The target is a bacterial protein containing an Activator of Hsp90 ATPase homologue 1/2-like C-terminal domain, and the sequence here may cover only that domain. Its binding site combines a largely acidic helical surface with neighbouring loops, and includes aromatic and basic side chains.

Target sequence: MTEHDPNSVRKVLTVHAPREIAWRVFTREMGTWWPLAQYKIGRAKAVDAIIEPFVGGRWFERGEDGSTCDWGRVLAWEPPGRLVLSWDISADWQPDPSLKTEIEIRFVAESGERTRVDLEHRHLDRYGARRDEMREIFDKGGDWGRLLARFAEVAAGTRP

Starting minibinder, 90 residues: MTELEKALERLLGIISSDDPEAHQFFVPATQRYLYLARKEGFDTSEIEALFDEWLDMEDAEEAKEKLKPLFKRMKKPVKRLRKKYRKRRR

Folding the sequences together gives this model.
Amino acid sequence: MTEHDPNSVRKVLTVHAPREIAWRVFTREMGTWWPLAQYKIGRAKAVDAIIEPFVGGRWFERGEDGSTCDWGRVLAWEPPGRLVLSWDISADWQPDPSLKTEIEIRFVAESGERTRVDLEHRHLDRYGARRDEMREIFDKGGDWGRLLARFAEVAAGTRP
Amino acid sequence: MTELEKALERLLGIISSDDPEAHQFFVPATQRYLYLARKEGFDTSEIEALFDEWLDMEDAEEAKEKLKPLFKRMKKPVKRLRKKYRKRRR
């Protein structure tokens, strides 16, 4: 359910996988569903998206040449149920360490084969004059919708 | 120039550039163009569908080439907005 908050975007989806699988695919296997051909910041062809599994860790892409480009930091790491990342990328897709919008993802087991995933991308006011634009892009332009649909498809096809 | 016209001109500059570094801005520039075009009431559905297709492909050069003429076709309609803005405040 999307709340009427101009500074955040919320998505809720059902993923047809156990919670531990949904967590693994979202975190350790992000490179299998993130559309890295287009959704990348660095100059090199991106081949993986990596979340270091601890608070203060990096969230970054790895290029085929071994280069990396940071997307943000891990702010909370509570497997298998809660992850908070900063998104430190400007509206023009440039690193901006001062931006620090936050993405919170919660994984709630509904059964042994089904997980509800709640995502909130917040502090969008930090985009300043481009807040409304960025909110619409993240909410209606298909950014989170596209990413989460790909995630859900991979998770549903993944077995322990 | 209106903000939409500026966004379109920037986007056309990006897709026409021979510099590979310029092409990294294609997605955010397209997203901004689409946002502004929707606010002005343009039908963006054809461009959105092809852009979504391009975003999902690992080798997207063909889809990007299909987008270029669609963006170019928008130059005249977007320029005509100047007439509307002379009669309205924004």
């Amino acid at each position: 359910m999307t709340e009427h908050d101009p500074n955040s975007v919320r998505k809720v989806l059902t993923v047809h996988a156990p919670r531990e699988i949904a967590w693994r695919v979202f975190t350790r296997e992000m490179g299998t569903w993130w559309p890295l051909a287009q959704y990348k910041i660095g100059r090199a062809k991106a081949v993986d998206a990596i979340i270091e599994p601890f608070v203060g860790g990096r969230w970054f892409e790895r290029g085929e040449d071994g280069s990396t480009c940071d997307w943000g930091r891990v702010l909370a790491w509570e497997p298998p149920g809660r992850l908070v990342l900063s998104w430190d990328i400007s509206a023009d897709w440039q690193p901006d360490p001062s931006l620090k919008t936050e993405i919170e993802i919660r994984f709630v087991a509904e059964s042994g084969e089904r997980t509800r995933v709640d995502l909130e991308h917040r502090h969008l006011d930090r985009y300043g004059a481009r807040r409304d634009e960025m909110r619409e892009i993240f909410d209606k332009g298909g950014d989170w919708g596209r990413l989460l649909a790909r995630f859900a498809e991979v998770a549903a096809g993944t077995r322990p | 120039m209106t903000e939409l016209e500026k966004a379109l001109e920037r986007l056309l500059g990006i897709i026409s550039s021979d510099d590979p570094e310029a092409h990294q801005f294609f997605v955010p520039a397209t997203q901004r163009y689409l946002y502004l075009a929707r606010k002005e009431g343009f039908d963006t559905s054809e461009i959105e569908a092809l852009f979504d297709e391009w975003l999902d492909m690992e080798d997207a050069e063909e889809a990007k080439e299909k987008l270029k003429p669609l963006f170019k076709r928008m130059k005249k309609p977007v320029k005509r907005l100047r007439k509307k803005y002379r009669k309205r405040r924004r």

All structures and binding changes described here are computed predictions, not experimental observations. Each variant makes swaps in the parent sequence, meaning the best binder so far.

### D52E, D56N and E58D

Binder Asp52 and Asp56, in helix 3, form salt bridges with target Arg146 and Arg150 respectively, while loop residue Glu58 grazes target Ala37. What happens with D52E, D56N and E58D together?

Prediction: The variant scores below the parent sequence and cannot be placed reliably on the target. Losing the charge at position 56 may contribute, but the swaps are not separated here.

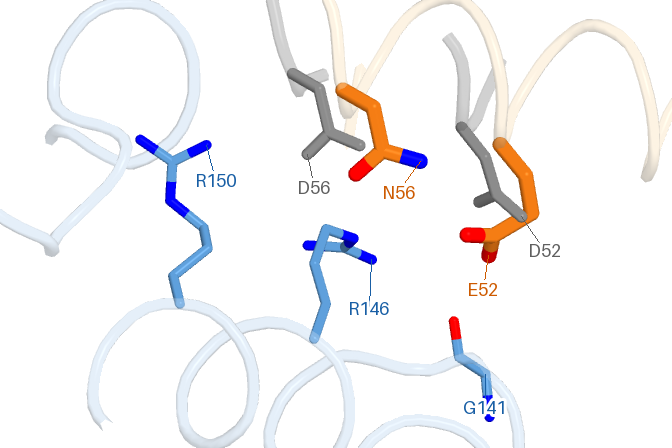
D52E and D56N near target Arg146 and Arg150, with old side chains gray, new ones orange and target residues blue. Throughout, dashed lines are the polar contacts of just the one model drawn; the text follows the consensus of the predictions, so the two can differ.

### Q31R

Gln31, in binder helix 2, rests against target Ile137 and hydrogen-bonds to Asp143. How does Q31R fare?

Prediction: It scores far below the parent, and its binding position is uncertain. Arginine could in principle pair with aspartate, but may be too long for this spot.

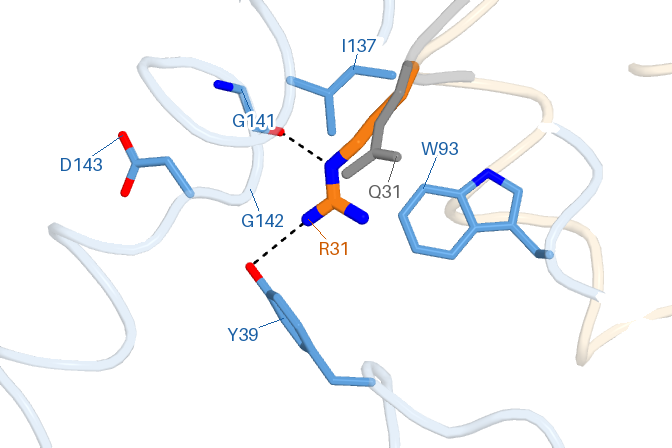
Q31R among target Tyr39, Trp93, Ile137 and Asp143.

### R32Y, R38K and A60E

In binder helix 2, Arg32 pairs with target Glu133 near the like-charged Arg130, and Arg38 pairs with target Glu136. Ala60, in helix 4, brushes target Gln38. What do R32Y, R38K and A60E do?

Prediction: Together they score far below the parent, with no dependable arrangement of the complex. Disrupted pairing with the target's glutamates is plausible, though no single swap can be blamed.

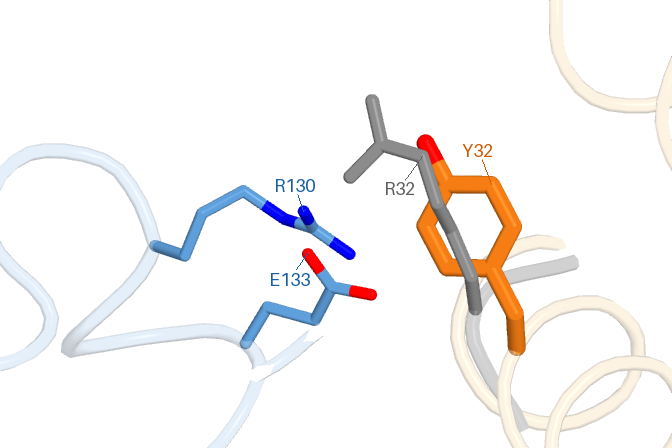
R32Y beside target Arg130 and Glu133.

### L55E

Leu55, in binder helix 3, nestles against target Gln38, Tyr39 and Arg146. What follows from L55E?

Prediction: This variant scores below the parent, and its contacts cannot be read with confidence. Despite the nearby arginine, the patch probably prefers a nonpolar side chain.

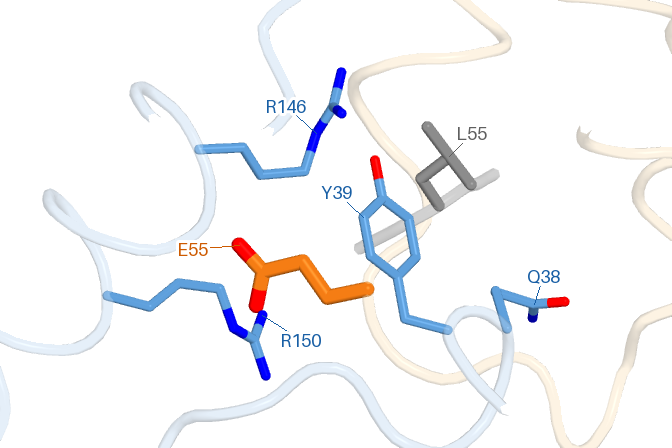
L55E laid onto the earlier pose, near target Gln38, Tyr39, Arg146 and Arg150.

### I15V

Ile15, in binder helix 1, has no consistent contact with the target. What is the effect of I15V?

Prediction: The variant scores about level with the parent and is not carried forward. Valine also stays clear of the target, which may explain the tolerance.

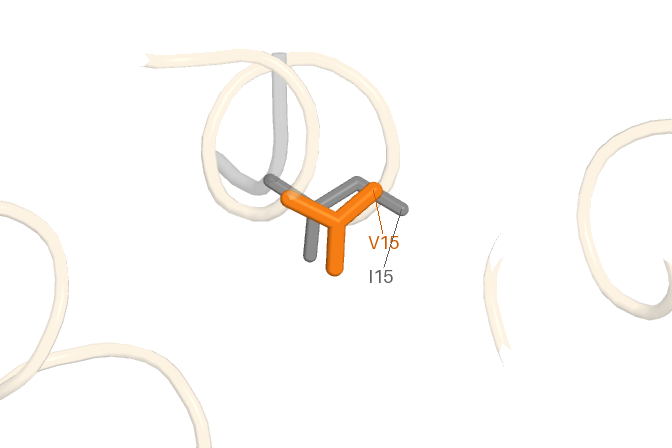
I15V, with no target residue close enough to draw.

### E3A

Glu3, also in binder helix 1, makes no lasting target contact. How does E3A compare?

Prediction: It scores far above the parent and becomes the new parent sequence. Alanine does not engage the target either, so the contacts leave this gain unexplained.

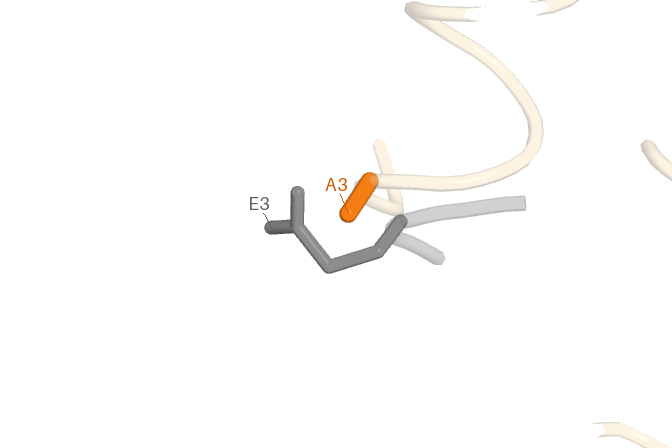
E3A, with no target residue within drawing range.

### V27L

In this parent, Val27 of binder helix 2 lies against target Gln38 and Trp93. What does V27L change?

Prediction: Leucine scores below valine. It keeps target Trp93 and trades Gln38 for Tyr39. Binder Pro28 gains contact with target Asp92 and Gln31 hydrogen-bonds to target Trp93, but Asp56 loses a salt bridge to target Arg146. The longer side chain may disturb the surrounding fit.

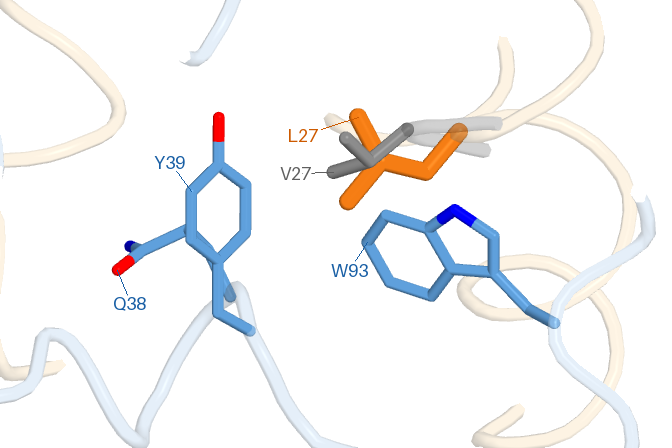
V27L beside target Gln38, Tyr39 and Trp93.

### D52E

Binder Asp52 holds no stable target contact in the current parent's model. What does D52E do alone?

Prediction: The swap scores far below the parent, even though glutamate leans on target Arg146 and forms a salt bridge with it. The contacts do not account for the drop: an added salt bridge need not improve predicted binding.

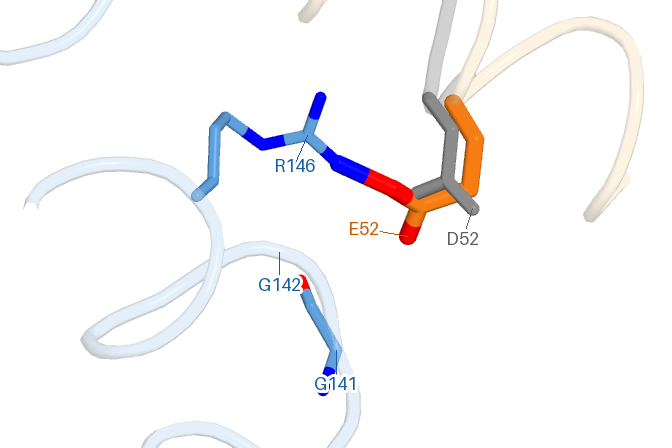
D52E near target Gly141, Gly142 and Arg146.

### Y35N

Tyr35, in binder helix 2, lies across target Asp132, Glu133 and Glu136. Where does Y35N land?

Prediction: It scores far below the parent, with no reliable docking position. Asparagine is probably too small to cover the helical surface that the ring spans.

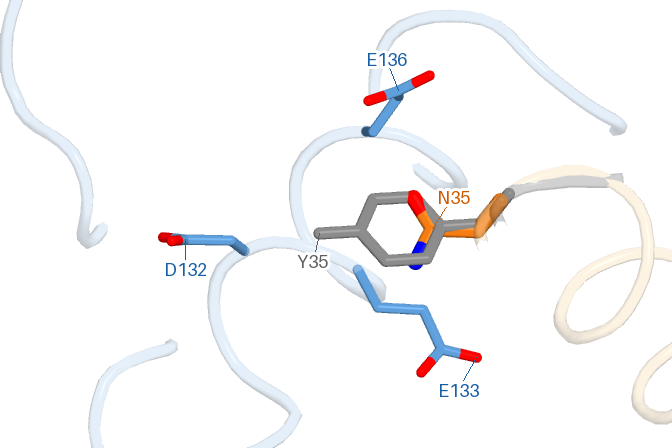
Y35N laid onto the earlier pose, beside target Asp132, Glu133 and Glu136.

### Y35H

How does Y35H fare, exchanging binder Tyr35 for another aromatic residue over the same acidic patch?

Prediction: Histidine also scores far below tyrosine and leaves the placement uncertain. Both replacements are smaller and more polar, suggesting that tyrosine's broad ring matters.

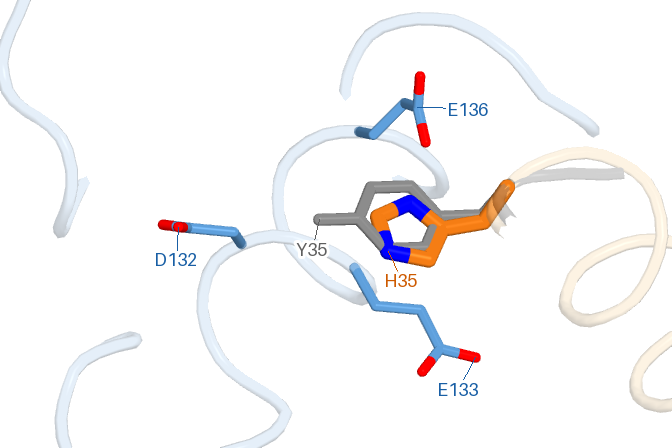
Y35H beside target Asp132, Glu133 and Glu136.

### P20E, E62D and K64E

Binder Pro20, in helix 2, and Glu62 and Lys64, in helix 4, all lack persistent target contacts. What comes of P20E, E62D and K64E?

Prediction: The combination scores far above the parent, and all three swaps join E3A in the parent sequence. Binder Glu64 now meets target Lys45 in a salt bridge, while Glu20 and Asp62 remain unengaged. Binder Pro28 gains contact with target Asp92, and Leu55 and Met57 gain backbone hydrogen bonds to target Gln38 and Arg150 respectively. The charge reversal near Lys45 is a plausible contributor, but is not tested alone.

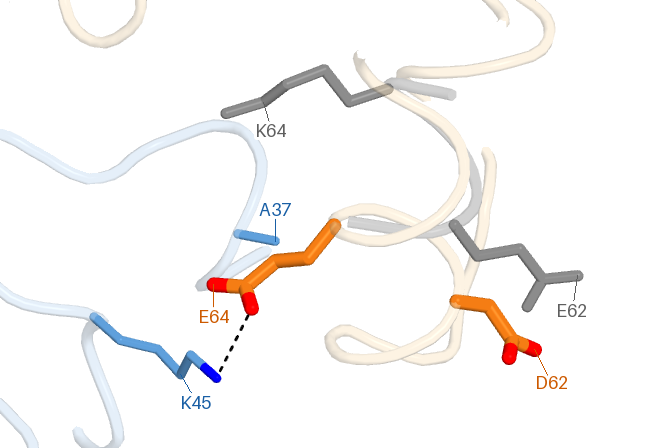
K64E and E62D near target Ala37 and Lys45, with the old binder laid onto the new pose.

### Q24D, F25Q and P28M

In binder helix 2, Gln24 skims target Ile41, Gly42 and Arg43, Phe25 grazes target Asp92 and Gln94, and Pro28 sits against target Asp92 and Trp93. How do Q24D, F25Q and P28M compare?

Prediction: They score far below the parent. Asp24 pairs with target Lys40, Gln25 has no regular partner, and Met28 keeps proline's neighbours. The newly gained backbone hydrogen bonds of binder Leu55 and Met57 disappear, so the swaps may unsettle distant parts of the interface.

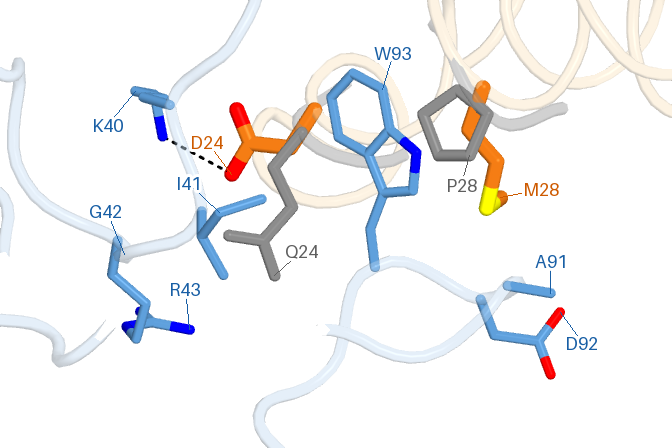
P28M and Q24D near target Lys40, Arg43, Asp92 and Trp93.

### E21K, Q24Y and E61M

Binder Glu21, in helix 2, lightly contacts target Arg43, and Gln24 skims the same loop. Glu61, in helix 4, forms a salt bridge with target Lys45. What results from E21K, Q24Y and E61M?

Prediction: The variant scores roughly even with the parent, which is retained. Tyr24 settles against target Ile41 and Arg43, hydrogen-bonding to the Ile41 backbone and to Gln94. Binder Lys21 and Met61 hold no contacts, so gains and losses may cancel.

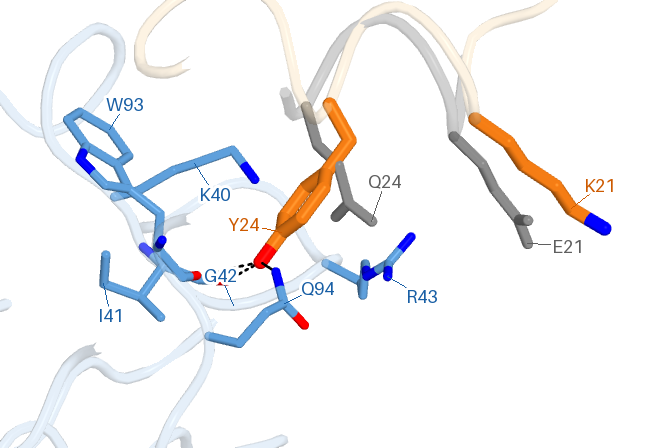
Q24Y and E21K near target Ile41, Arg43 and Gln94.

### L55D, A60Y and E64Y

Binder Leu55 fits against target Gln38, Tyr39 and Arg146, with a backbone hydrogen bond to Gln38. Ala60 brushes target Ala37, and Glu64 pairs with target Lys45. What about L55D, A60Y and E64Y?

Prediction: This set scores far below the parent, and the binder shifts position. Asp55 touches target Ala37 and hydrogen-bonds to Gln38, while neither new tyrosine finds a steady partner. Losing the leucine packing and the salt bridge may both matter, the former in line with L55E.

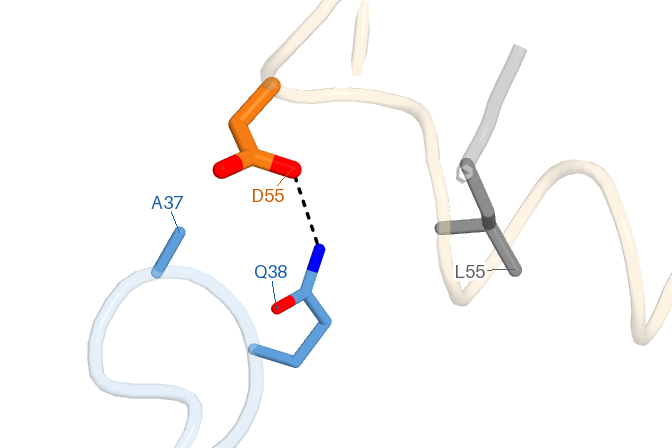
L55D near target Ala37 and Gln38, with the old binder laid onto the new pose.

### P28W, D52W and A63T

Binder Pro28 rests on target Asp92 and Trp93, and Asp52 pairs with target Arg146 in this parent. Ala63, in helix 4, grazes target Ala37 and Gln38. How do P28W, D52W and A63T fare?

Prediction: The variant scores far below the parent. Trp28 contacts target Ile41 and Trp93, Trp52 covers target Gly141, Gly142 and Arg146, and Thr63 just reaches target Ala37. Binder Val27 loses target Trp93, so the bulky rings may crowd the interface, though their effects are not isolated.

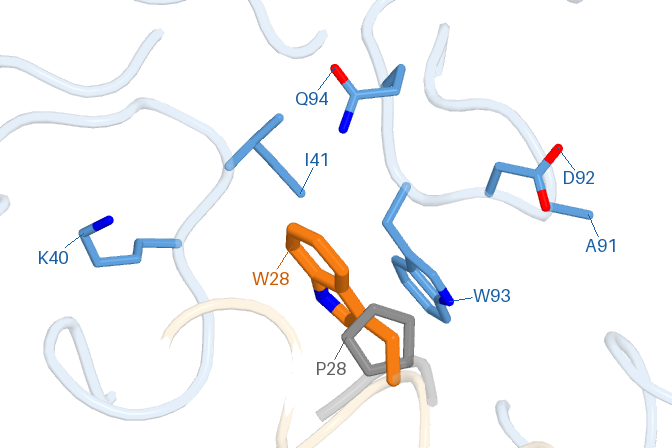
P28W near target Ile41, Asp92 and Trp93.

### The resulting design

The best design carries E3A, P20E, E62D and K64E. It scores far above the start, and its interface is predicted with confidence.

Final sequence: MTALEKALERLLGIISSDDEEAHQFFVPATQRYLYLARKEGFDTSEIEALFDEWLDMEDAEDAEEKLKPLFKRMKKPVKRLRKKYRKRRR

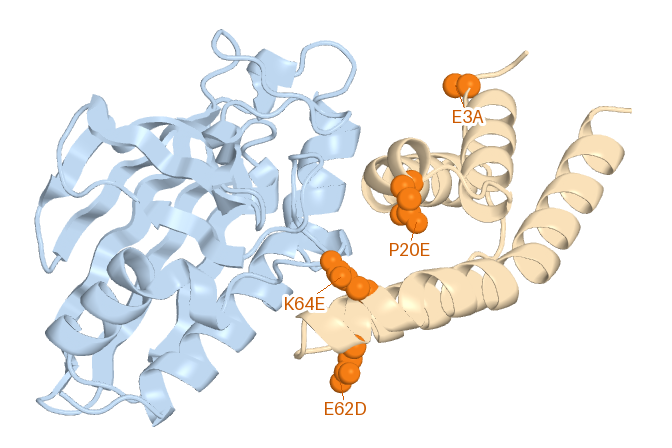
The final complex, with the target pale blue, the binder pale orange and side chains that differ from the start as orange spheres.

### What does this target want from a binder?

On binder helix 2, the predictions favor compact Val27 and Pro28 against target Trp93, neutral Gln31 at target Ile137 and Asp143, and Tyr35 across the acidic helix. Arg32 and Arg38 flank that ring, pairing with target Glu133 and Glu136.

On helix 3, they favor nonpolar Leu55 against target Gln38 and Tyr39, with Trp54 alongside and the short acids Asp52 and Asp56 facing target Arg146. On helix 4, the favored design presents Glu61 and Glu64 to target Lys45. Binder Ala3 is favored too, for reasons the interface does not reveal.

The predictions argue against lengthening binder side chains 27, 31 or 52, shrinking the one at 35, or placing an acid at 55.